The target is somatic embryogenesis receptor kinase 1 from Pentapetalae, possibly one domain of it, and the binder is a nanobody; residues are numbered sequentially along each chain as shown.

Target sequence: MGSLSRLILSHNPLGGKIPESLGKLGNLFALELQGNGLSGEIPKEPTEAKNLGIVKLSENGLSGEIPEGILNLENLKEFDVSRNELSGKIPRYKIKLSASSFAGNPGLCGDPLAPCNN
Starting nanobody: QVQLQESGGGLVQAGGSLRLSCAASGSTDDLYIMGWYRQAPGKEREQVAGILLDIPYGYADSVKGRFTISRDNDTVYLQMNSLKPEDTAVYYCAAVKITIFGDDENGFYWGQGTQVTVSS

Backbone model:
């Protein structure tokens, strides 16, 4: 069903990876999968879900870098990837986000967190 | 309010095949994600494969090219070919229910598990 607008499931033992096919859900507005034991990288494909306004993926085991395209989604209003295993420099972003949205990722650096060690 | 029943497990020789089935019953509307997980003795449970609606994802590296997940309505299958002793585990069916209400029926449901044993 391509009509799904909200995928909200928090604090469950889902595990596994985030489906890259989520980007094919053109009506997707909210992706809230906090506290699910997720692993692997945040897929770049959700950037194709152009209506996406809420992304909350905190309290998982997500790794790798934050895709630049997700932070620059036209309709993005809320973003939280705190308490994961993400790494690298935080991409430039337009909306107002505090350090709490990125905290708890020892490998992340750059504004609003401490500068990267280059 | 969702019950998951696995079938198709058993003992098979290395190189053989098995097909696992999992039927969902009860309040089965809005099962957007279904999948298979496995747990070998002394190891943590791992995702074998998932399926969002009817699109497969998340195959474990160790099973790529050998296992195929598929779905027919509220029944999910795992075709397991070229089985290896390392595939020995309890295999669990899982489903994610997401309702528009966001209420107590939303969540992750597990089957009881079916044993797959691959002998040399």
């Amino acid at each position: 069903m391509g009509s799904l607008s909200r995928l909200i499931l928090s604090h469950n033992p889902l595990g596994g990876k985030i489906p890259e096919s989520l980007g094919k859900l053109g009506n997707l507005f909210a992706l809230e999968l906090q506290g699910n034991g997720l692993s692997g990288e945040i897929p770049k494909e959700p950037t194709e879900a152009k209506n996406l306004g809420i992304v909350k993926l905190s309290e998982n085991g997500l790794s790798g870098e934050i895709p630049e395209g997700i932070l620059n989604l036209e309709n993005l209003k809320e973003f939280d990837v705190s308490r994961n295993e993400l790494s690298g420099k935080i991409p430039r972003y337009k909306i107002k986000l505090s350090a709490s949205s990125f905290a708890g990722n020892p490998g992340l650096c750059g504004d609003p967190l401490a500068p990267c060690n280059n | 309010q969702v019950q998951l029943q696995e079938s198709g497990g058993g003992l098979v020789q290395a190189g053989g095949s098995l097909r696992l089935s999992c039927a969902a019953s009860g309040s089965t509307d809005d099962l957007y994600i279904m999948g298979w997980y496995r747990q070998a003795p002394g190891k943590e449970r791992e995702q074998v494969a998932g399926i969002l609606l009817d699109i497969p994802y998340g195959y474990a590296d160790s099973v790529k090219g050998r296992f195929t997940i598929s779905r027919d309505n509220d029944t999910v299958y795992l075709q397991m070919n070229s089985l290896k002793p390392e595939d020995t585990a309890v295999y669990y069916c899982a489903a994610v229910k997401i309702t528009i209400f966001g209420d107590d029926e939303n969540g992750f449901y597990w089957g009881q598990g079916t044993q797959v044993t691959v002998s040399s």

Structures and outcomes alike are computed: each verdict is a structure prediction model's view of the interface, not a lab result.

The first variant, made on the starting nanobody, carries G58N/D104Y. Predicted binding is far weaker, so the starting design remains the template. Gly58 in CDR2 and Asp104 in CDR3 have no steady contact with the target, and the model can't place Asn58 or Tyr104 reliably against it either. Both swaps add bulk, which may disturb the loops, but the pair doesn't show which one matters.

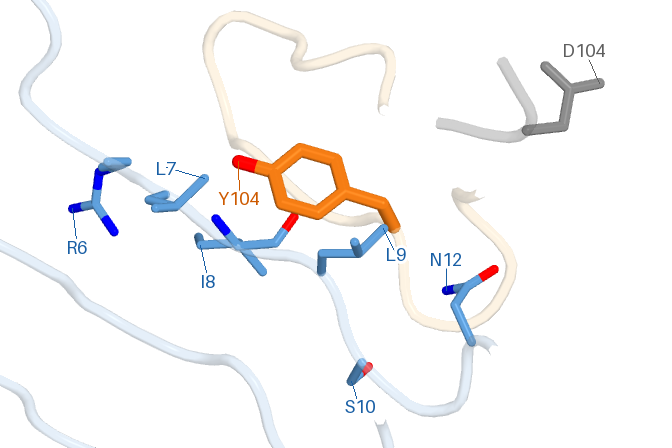
D104Y near the target's Arg6, Leu7, Ile8, Leu9, Ser10 and Asn12, laid onto the earlier design's pose, with the old side chain gray, the new one orange and the target's residues blue. Throughout, dashed lines are the polar contacts of just the one model drawn; the text follows the consensus of the predictions, so the two can differ.

Next comes D54G/G102D, which removes an acidic side chain from CDR2 and adds one in CDR3. The calculation calls it neutral, and the template is kept. Neither position has a steady target contact before or after. Elsewhere, the binder's Leu53 picks up the target's Leu25 and its Ile98 picks up Leu4, yet these extra contacts bring no predicted gain.

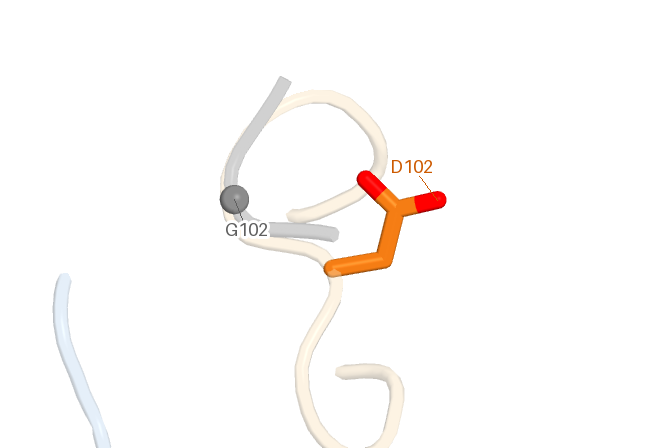
G102D in CDR3, where no target residue is close enough to be drawn.

The third variant is L53N/N106W. It is disfavored by the calculation, and the template stands. In CDR2, Leu53 rests against the target's Met1; Asn53 keeps only marginal contact with Met1 and Leu25. In CDR3, Asn106 starts with a faint contact to the target's Ile8, while Trp106 lies firmly against Ile8 and Leu9. The new aromatic contact doesn't rescue the variant, perhaps because polar Asn is a poor partner for Met1.

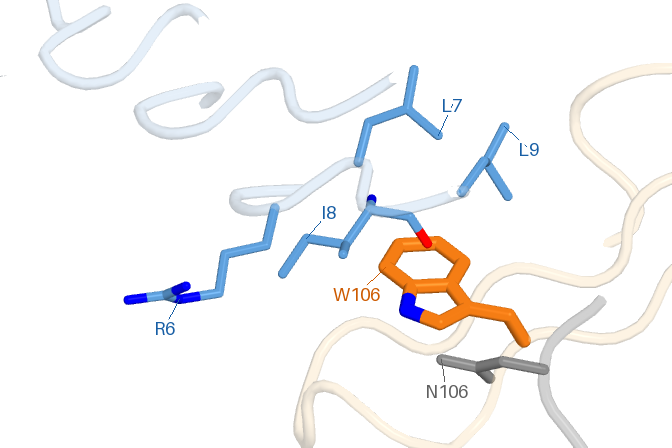
N106W beside the target's Arg6, Leu7, Ile8 and Leu9.

L52N/N106Y again pairs a CDR2 swap with one at position 106. It is predicted to be strongly deleterious, and the template is unchanged. Leu52 sits against the target's Pro19, Ser21 and Leu22, whereas neither Asn52 nor Tyr106 is placed reliably. Trading a greasy side chain for a polar one beside Pro19 and Leu22 plausibly contributes, though Tyr106 could share the blame.

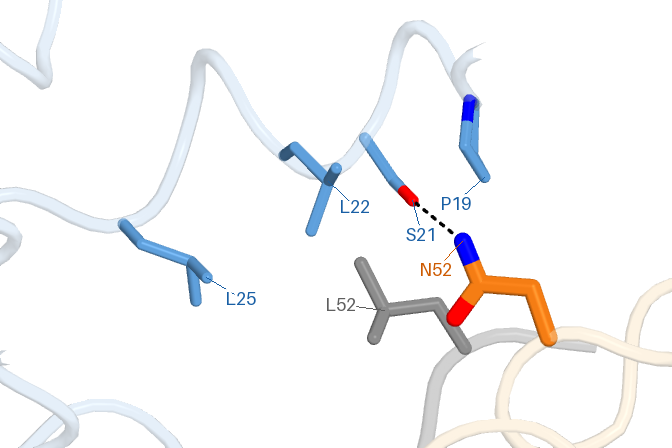
L52N beside the target's Pro19, Ser21, Leu22 and Leu25.

The fifth variant, Y32V/D104Y, changes CDR1 and brings back a CDR3 swap from the first. The modelled interaction gets much stronger, and this variant becomes the template. Val32 keeps the contact that Tyr32 made with the target's Leu4, a good match for a compact hydrophobic side chain. Tyr104 still touches nothing steadily, but nearby Asp103 now reaches the target's Ile8 and Phe108 adds Asn12. The gain belongs to the pair. It also shows that D104Y can be tolerated in at least this context, which shifts some suspicion for the first variant toward G58N.

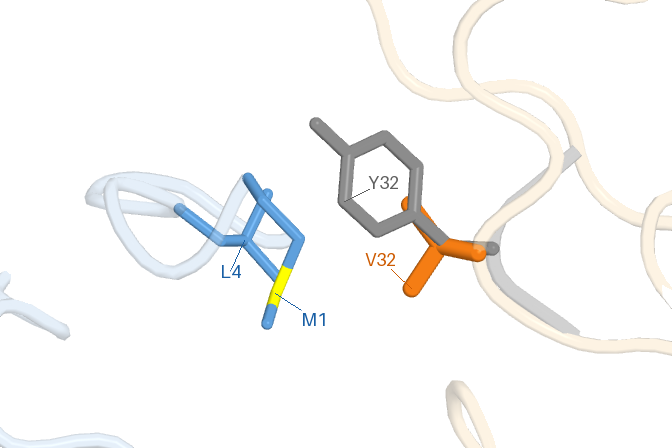
Y32V beside the target's Met1 and Leu4.

On this new template, L52V/I100W changes one residue in CDR2 and one in CDR3. Predicted affinity decreases sharply, and the template stays. Leu52 had been touching the target's Pro19, Ser21 and Leu22, and Ile100 had been making a hydrogen bond to Arg6 through its own backbone. Neither replacement has a dependable position. Val52 is still hydrophobic but shorter, so it may fill that site less well; the much larger Trp100 is an equally open suspect.

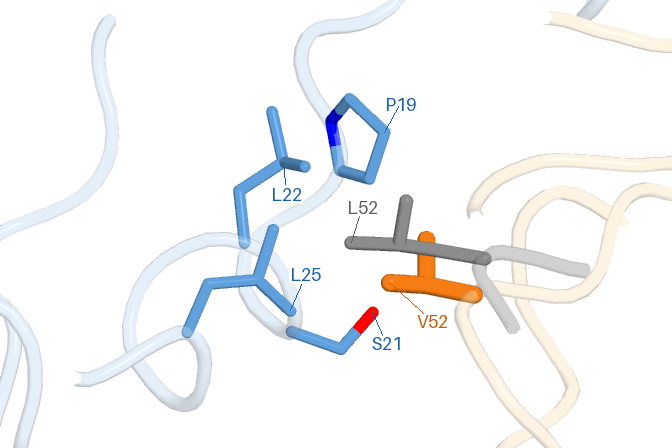
L52V beside the target's Pro19, Ser21, Leu22 and Leu25.

Y57P/D103E follows, with one swap in CDR2 and one in CDR3. Predicted binding is far weaker, and the template is retained. Tyr57 lies against the target's Pro19 and Asp103 against Ile8; neither contact can be read reliably in the variant. Proline lacks Tyr's aromatic ring and restricts the backbone, a likely handicap, while D103E keeps the negative charge on a longer side chain. The two effects are not separated.

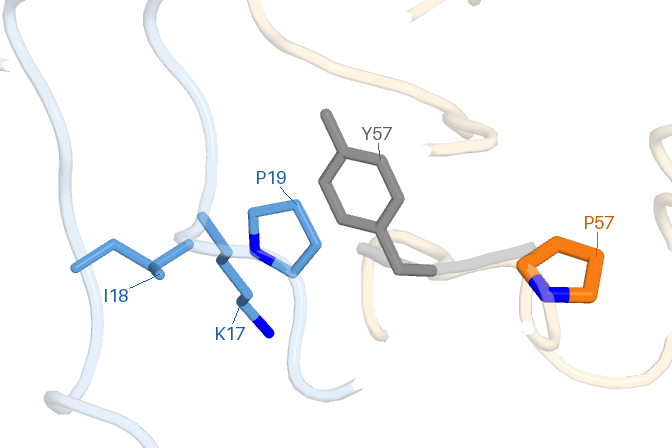
Y57P near the target's Lys17, Ile18 and Pro19, laid onto the earlier design's pose.

N106A/F108M makes two changes within CDR3. It is predicted to be neutral, so the template doesn't move. In this template, the Asn106 side chain hydrogen-bonds to the backbone of the target's Ile8; Ala106 can't, and only grazes Ile8 and Leu9. Met108 holds on to Asn12, Pro13 and Leu14 but gives up Phe108's contact with Leu9, and Asp103 lets go of Ile8. Retained hydrophobic contact at 108 may help offset these losses.

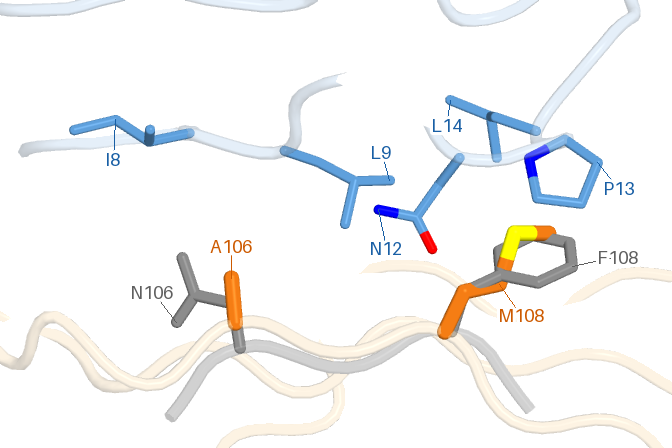
F108M and N106A beside the target's Ile8, Leu9, Asn12, Pro13 and Leu14.

The ninth variant, L52F/I100T, returns to two positions already seen. The modelled interaction gets weaker, and the template holds. Phe52 keeps all of Leu52's contacts with Pro19, Ser21 and Leu22 and even adds the target's Leu25. Against that, the backbone hydrogen bond from Ile100 to Arg6 is gone, Thr100 only brushes Ser5, and Val32 loses Leu4. Those losses fit the result better than anything at position 52, but the swaps aren't isolated.

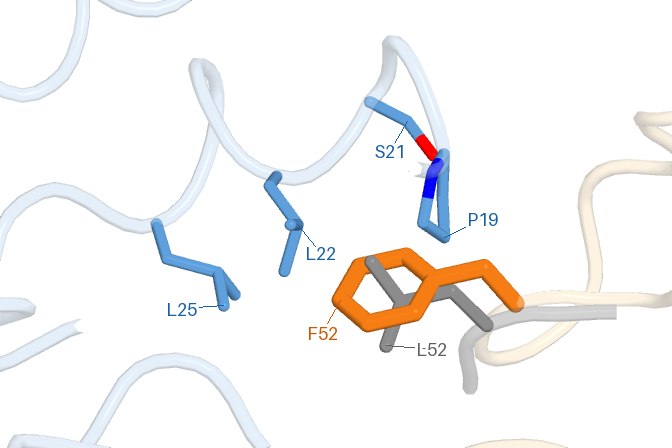
L52F beside the target's Pro19, Ser21, Leu22 and Leu25.

F101L/F108L replaces two CDR3 aromatics with leucine. It is favored by the calculation, and it takes over as the template. Residue 101 has no steady target contact in either form. Leu108 stays against the target's Asn12, Pro13 and Leu14, though without Phe108's reach to Leu9; Val96 gains Leu14 while Asp103 loses Ile8. A smaller hydrophobic side chain at 108 may leave room for Val96 to settle on Leu14, but F101L could also contribute.

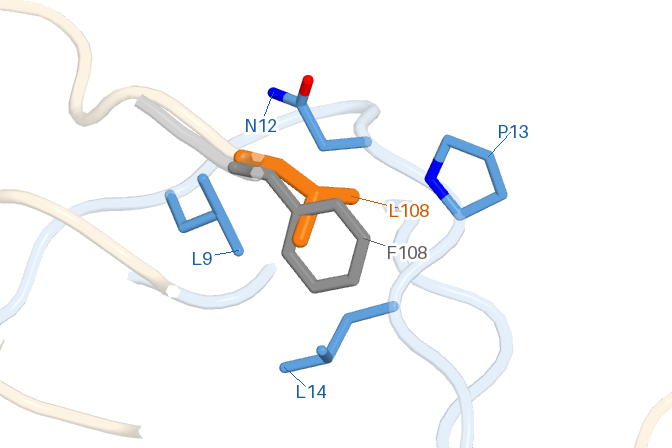
F108L beside the target's Leu9, Asn12, Pro13 and Leu14.

I55H/V96F changes CDR2 and CDR3 on that template. Predicted affinity decreases by a wide margin, and the template is kept. His55 still touches the target's Ser21 and adds Lys24. Val96 had been nestled against Leu9 and Leu14; Phe96 keeps Leu9 but exchanges Leu14 for Asn12. The bulkier ring may fit this spot poorly, yet the modest contact changes don't account for so large a drop, and I55H can't be cleared.

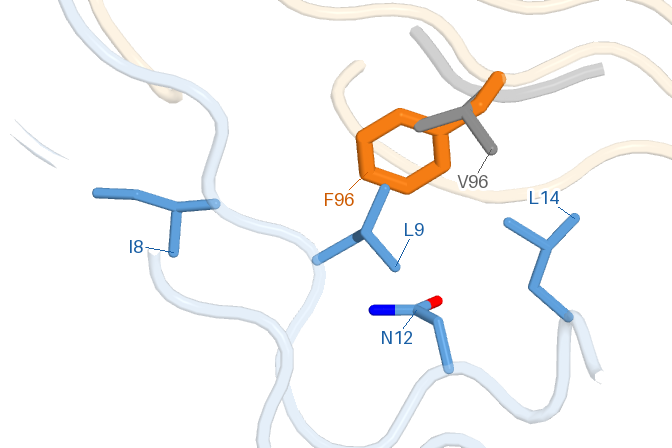
V96F beside the target's Ile8, Leu9, Asn12 and Leu14.

Y57M/N106V is the twelfth variant. It is predicted to be highly deleterious, and the template remains. Tyr57 had been covering the target's Ile18 and Pro19, while Asn106 touched Ile8 and Leu9 and hydrogen-bonded to Ile8's backbone. Neither Met57 nor Val106 is placed with confidence. Val can't replace the Asn side chain's hydrogen bond, but N106A lost that bond too in a neutral variant, so its absence alone is a weak explanation. Losing the aromatic ring at 57 is a reasonable suspect.

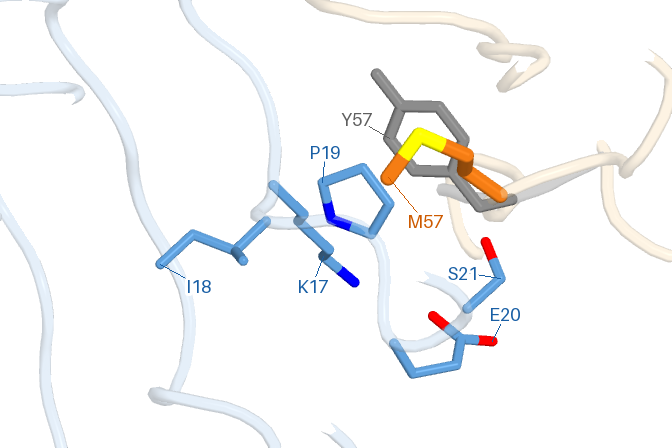
Y57M near the target's Lys17, Ile18, Pro19, Glu20 and Ser21, laid onto the earlier design's pose.

K97R/G102S makes two small changes in CDR3. Predicted binding is stronger, and the variant becomes the new template. Position 97 has no steady contact as Lys or as Arg, and keeps its positive charge. Gly102 had brushed the target's Arg6, and Ser102 doesn't touch it steadily. The contacts don't explain the gain, and neither swap can claim it alone.

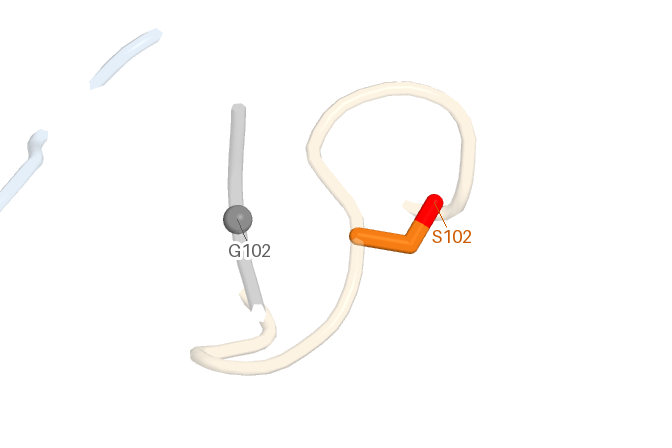
G102S in CDR3, where no target residue is close enough to be drawn.

V96A/Y104S trims two CDR3 side chains. The calculation disfavors it heavily, and the template stays. Ala96 keeps the target's Leu9 but loses Leu14, as expected of a smaller side chain. Other losses accompany it: Asp103's salt bridge with the target's Arg6, Asn106's hydrogen bond to the backbone of Ile8, and Ile98's contact with Leu7, which gives way to one with Leu4. Residue 104 touches nothing steadily before or after, though Y104S may still affect the loop.

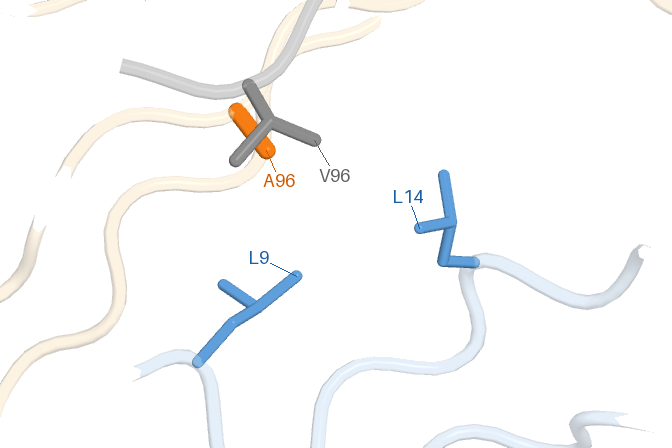
V96A beside the target's Leu9 and Leu14.

With Y57F/G107S, the CDR2 swap removes only a hydroxyl and the CDR3 swap adds a small polar side chain. Predicted binding is much weaker, and the template is unchanged. Phe57 still covers the target's Ile18 and Pro19, residue 107 still just grazes Leu9, and Ile98 even gains Leu4. The contacts leave this result unexplained. Tyr57's hydroxyl may matter, but so may the glycine at 107.

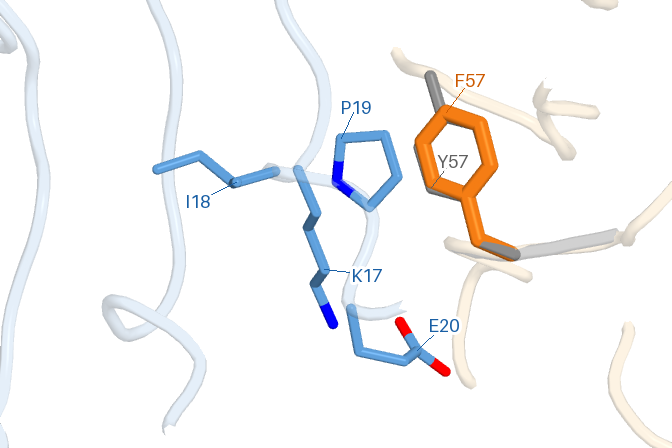
Y57F beside the target's Lys17, Ile18, Pro19 and Glu20.

The last variant, G107V/L108K, alters neighboring CDR3 residues. The modelled interaction gets far weaker, and the template stands. Gly107 had grazed the target's Leu9, and Leu108 had rested on Asn12, Pro13 and Leu14; neither new side chain is reliably placed. A charged Lys is a poor match for the hydrophobic Pro13 and Leu14, although the added bulk of Val107 may also hurt.

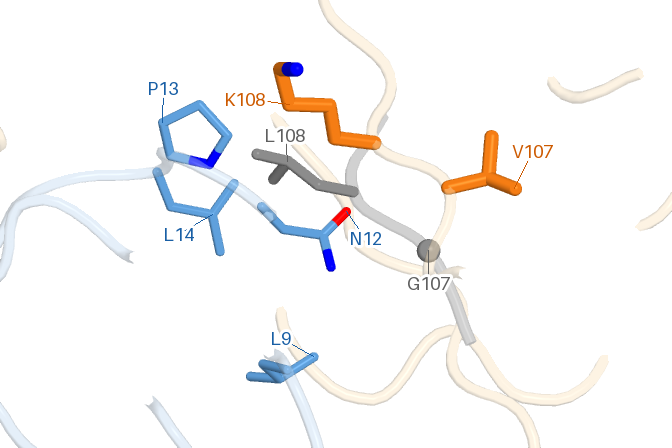
L108K and G107V beside the target's Leu9, Asn12, Pro13 and Leu14.

The overall best is therefore the K97R/G102S variant, which also carries Y32V, D104Y, F101L and F108L; its predicted binding is far stronger than the starting design's.

Final nanobody: QVQLQESGGGLVQAGGSLRLSCAASGSTDDLVIMGWYRQAPGKEREQVAGILLDIPYGYADSVKGRFTISRDNDTVYLQMNSLKPEDTAVYYCAAVRITILSDYENGLYWGQGTQVTVSS

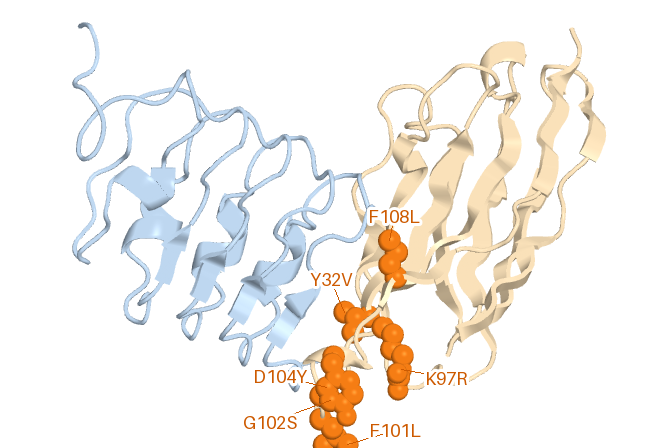
The whole final complex, with the target pale blue, the nanobody pale orange, and the side chains that differ from the start shown as orange spheres.

For this target, the predictions favor a largely hydrophobic binding surface with a few well-placed polar contacts. In CDR2, keep Leu52 against Pro19, Ser21 and Leu22: Asn, Val and Phe all appear in weaker variants, though always with a second swap. Keep Tyr57 over Ile18 and Pro19, since Pro, Met and even Phe come with large predicted losses, again in pairs. Leu53 on Met1 and Ile55 on Ser21 and Lys24 are also best left hydrophobic, on thinner evidence.

In CDR1, a compact Val32 suits Leu4. In CDR3, position 96 appears to want a mid-sized side chain such as Val, against Leu9 and Leu14, rather than Ala or Phe. Position 108 wants an uncharged hydrophobic one: Leu sits in the best design, Phe and Met are workable, and Lys is a risk. Asp103 offers a negative charge to Arg6. Asn106 can hydrogen-bond to Ile8's backbone, but Ala there is tolerated in one pairing, so it looks helpful rather than essential.

Framework residues Tyr37 and Gln47 hydrogen-bond through their side chains to the backbones of Leu14 and Lys17; neither was varied, so keeping them is the cautious choice. Avoid polar or charged replacements at the hydrophobic contacts, and be wary of added bulk at Gly58 and Gly107. Finally, don't judge a swap by contact count alone: some variants gain contacts without a predicted benefit, and K97R/G102S improves without any contact that explains it.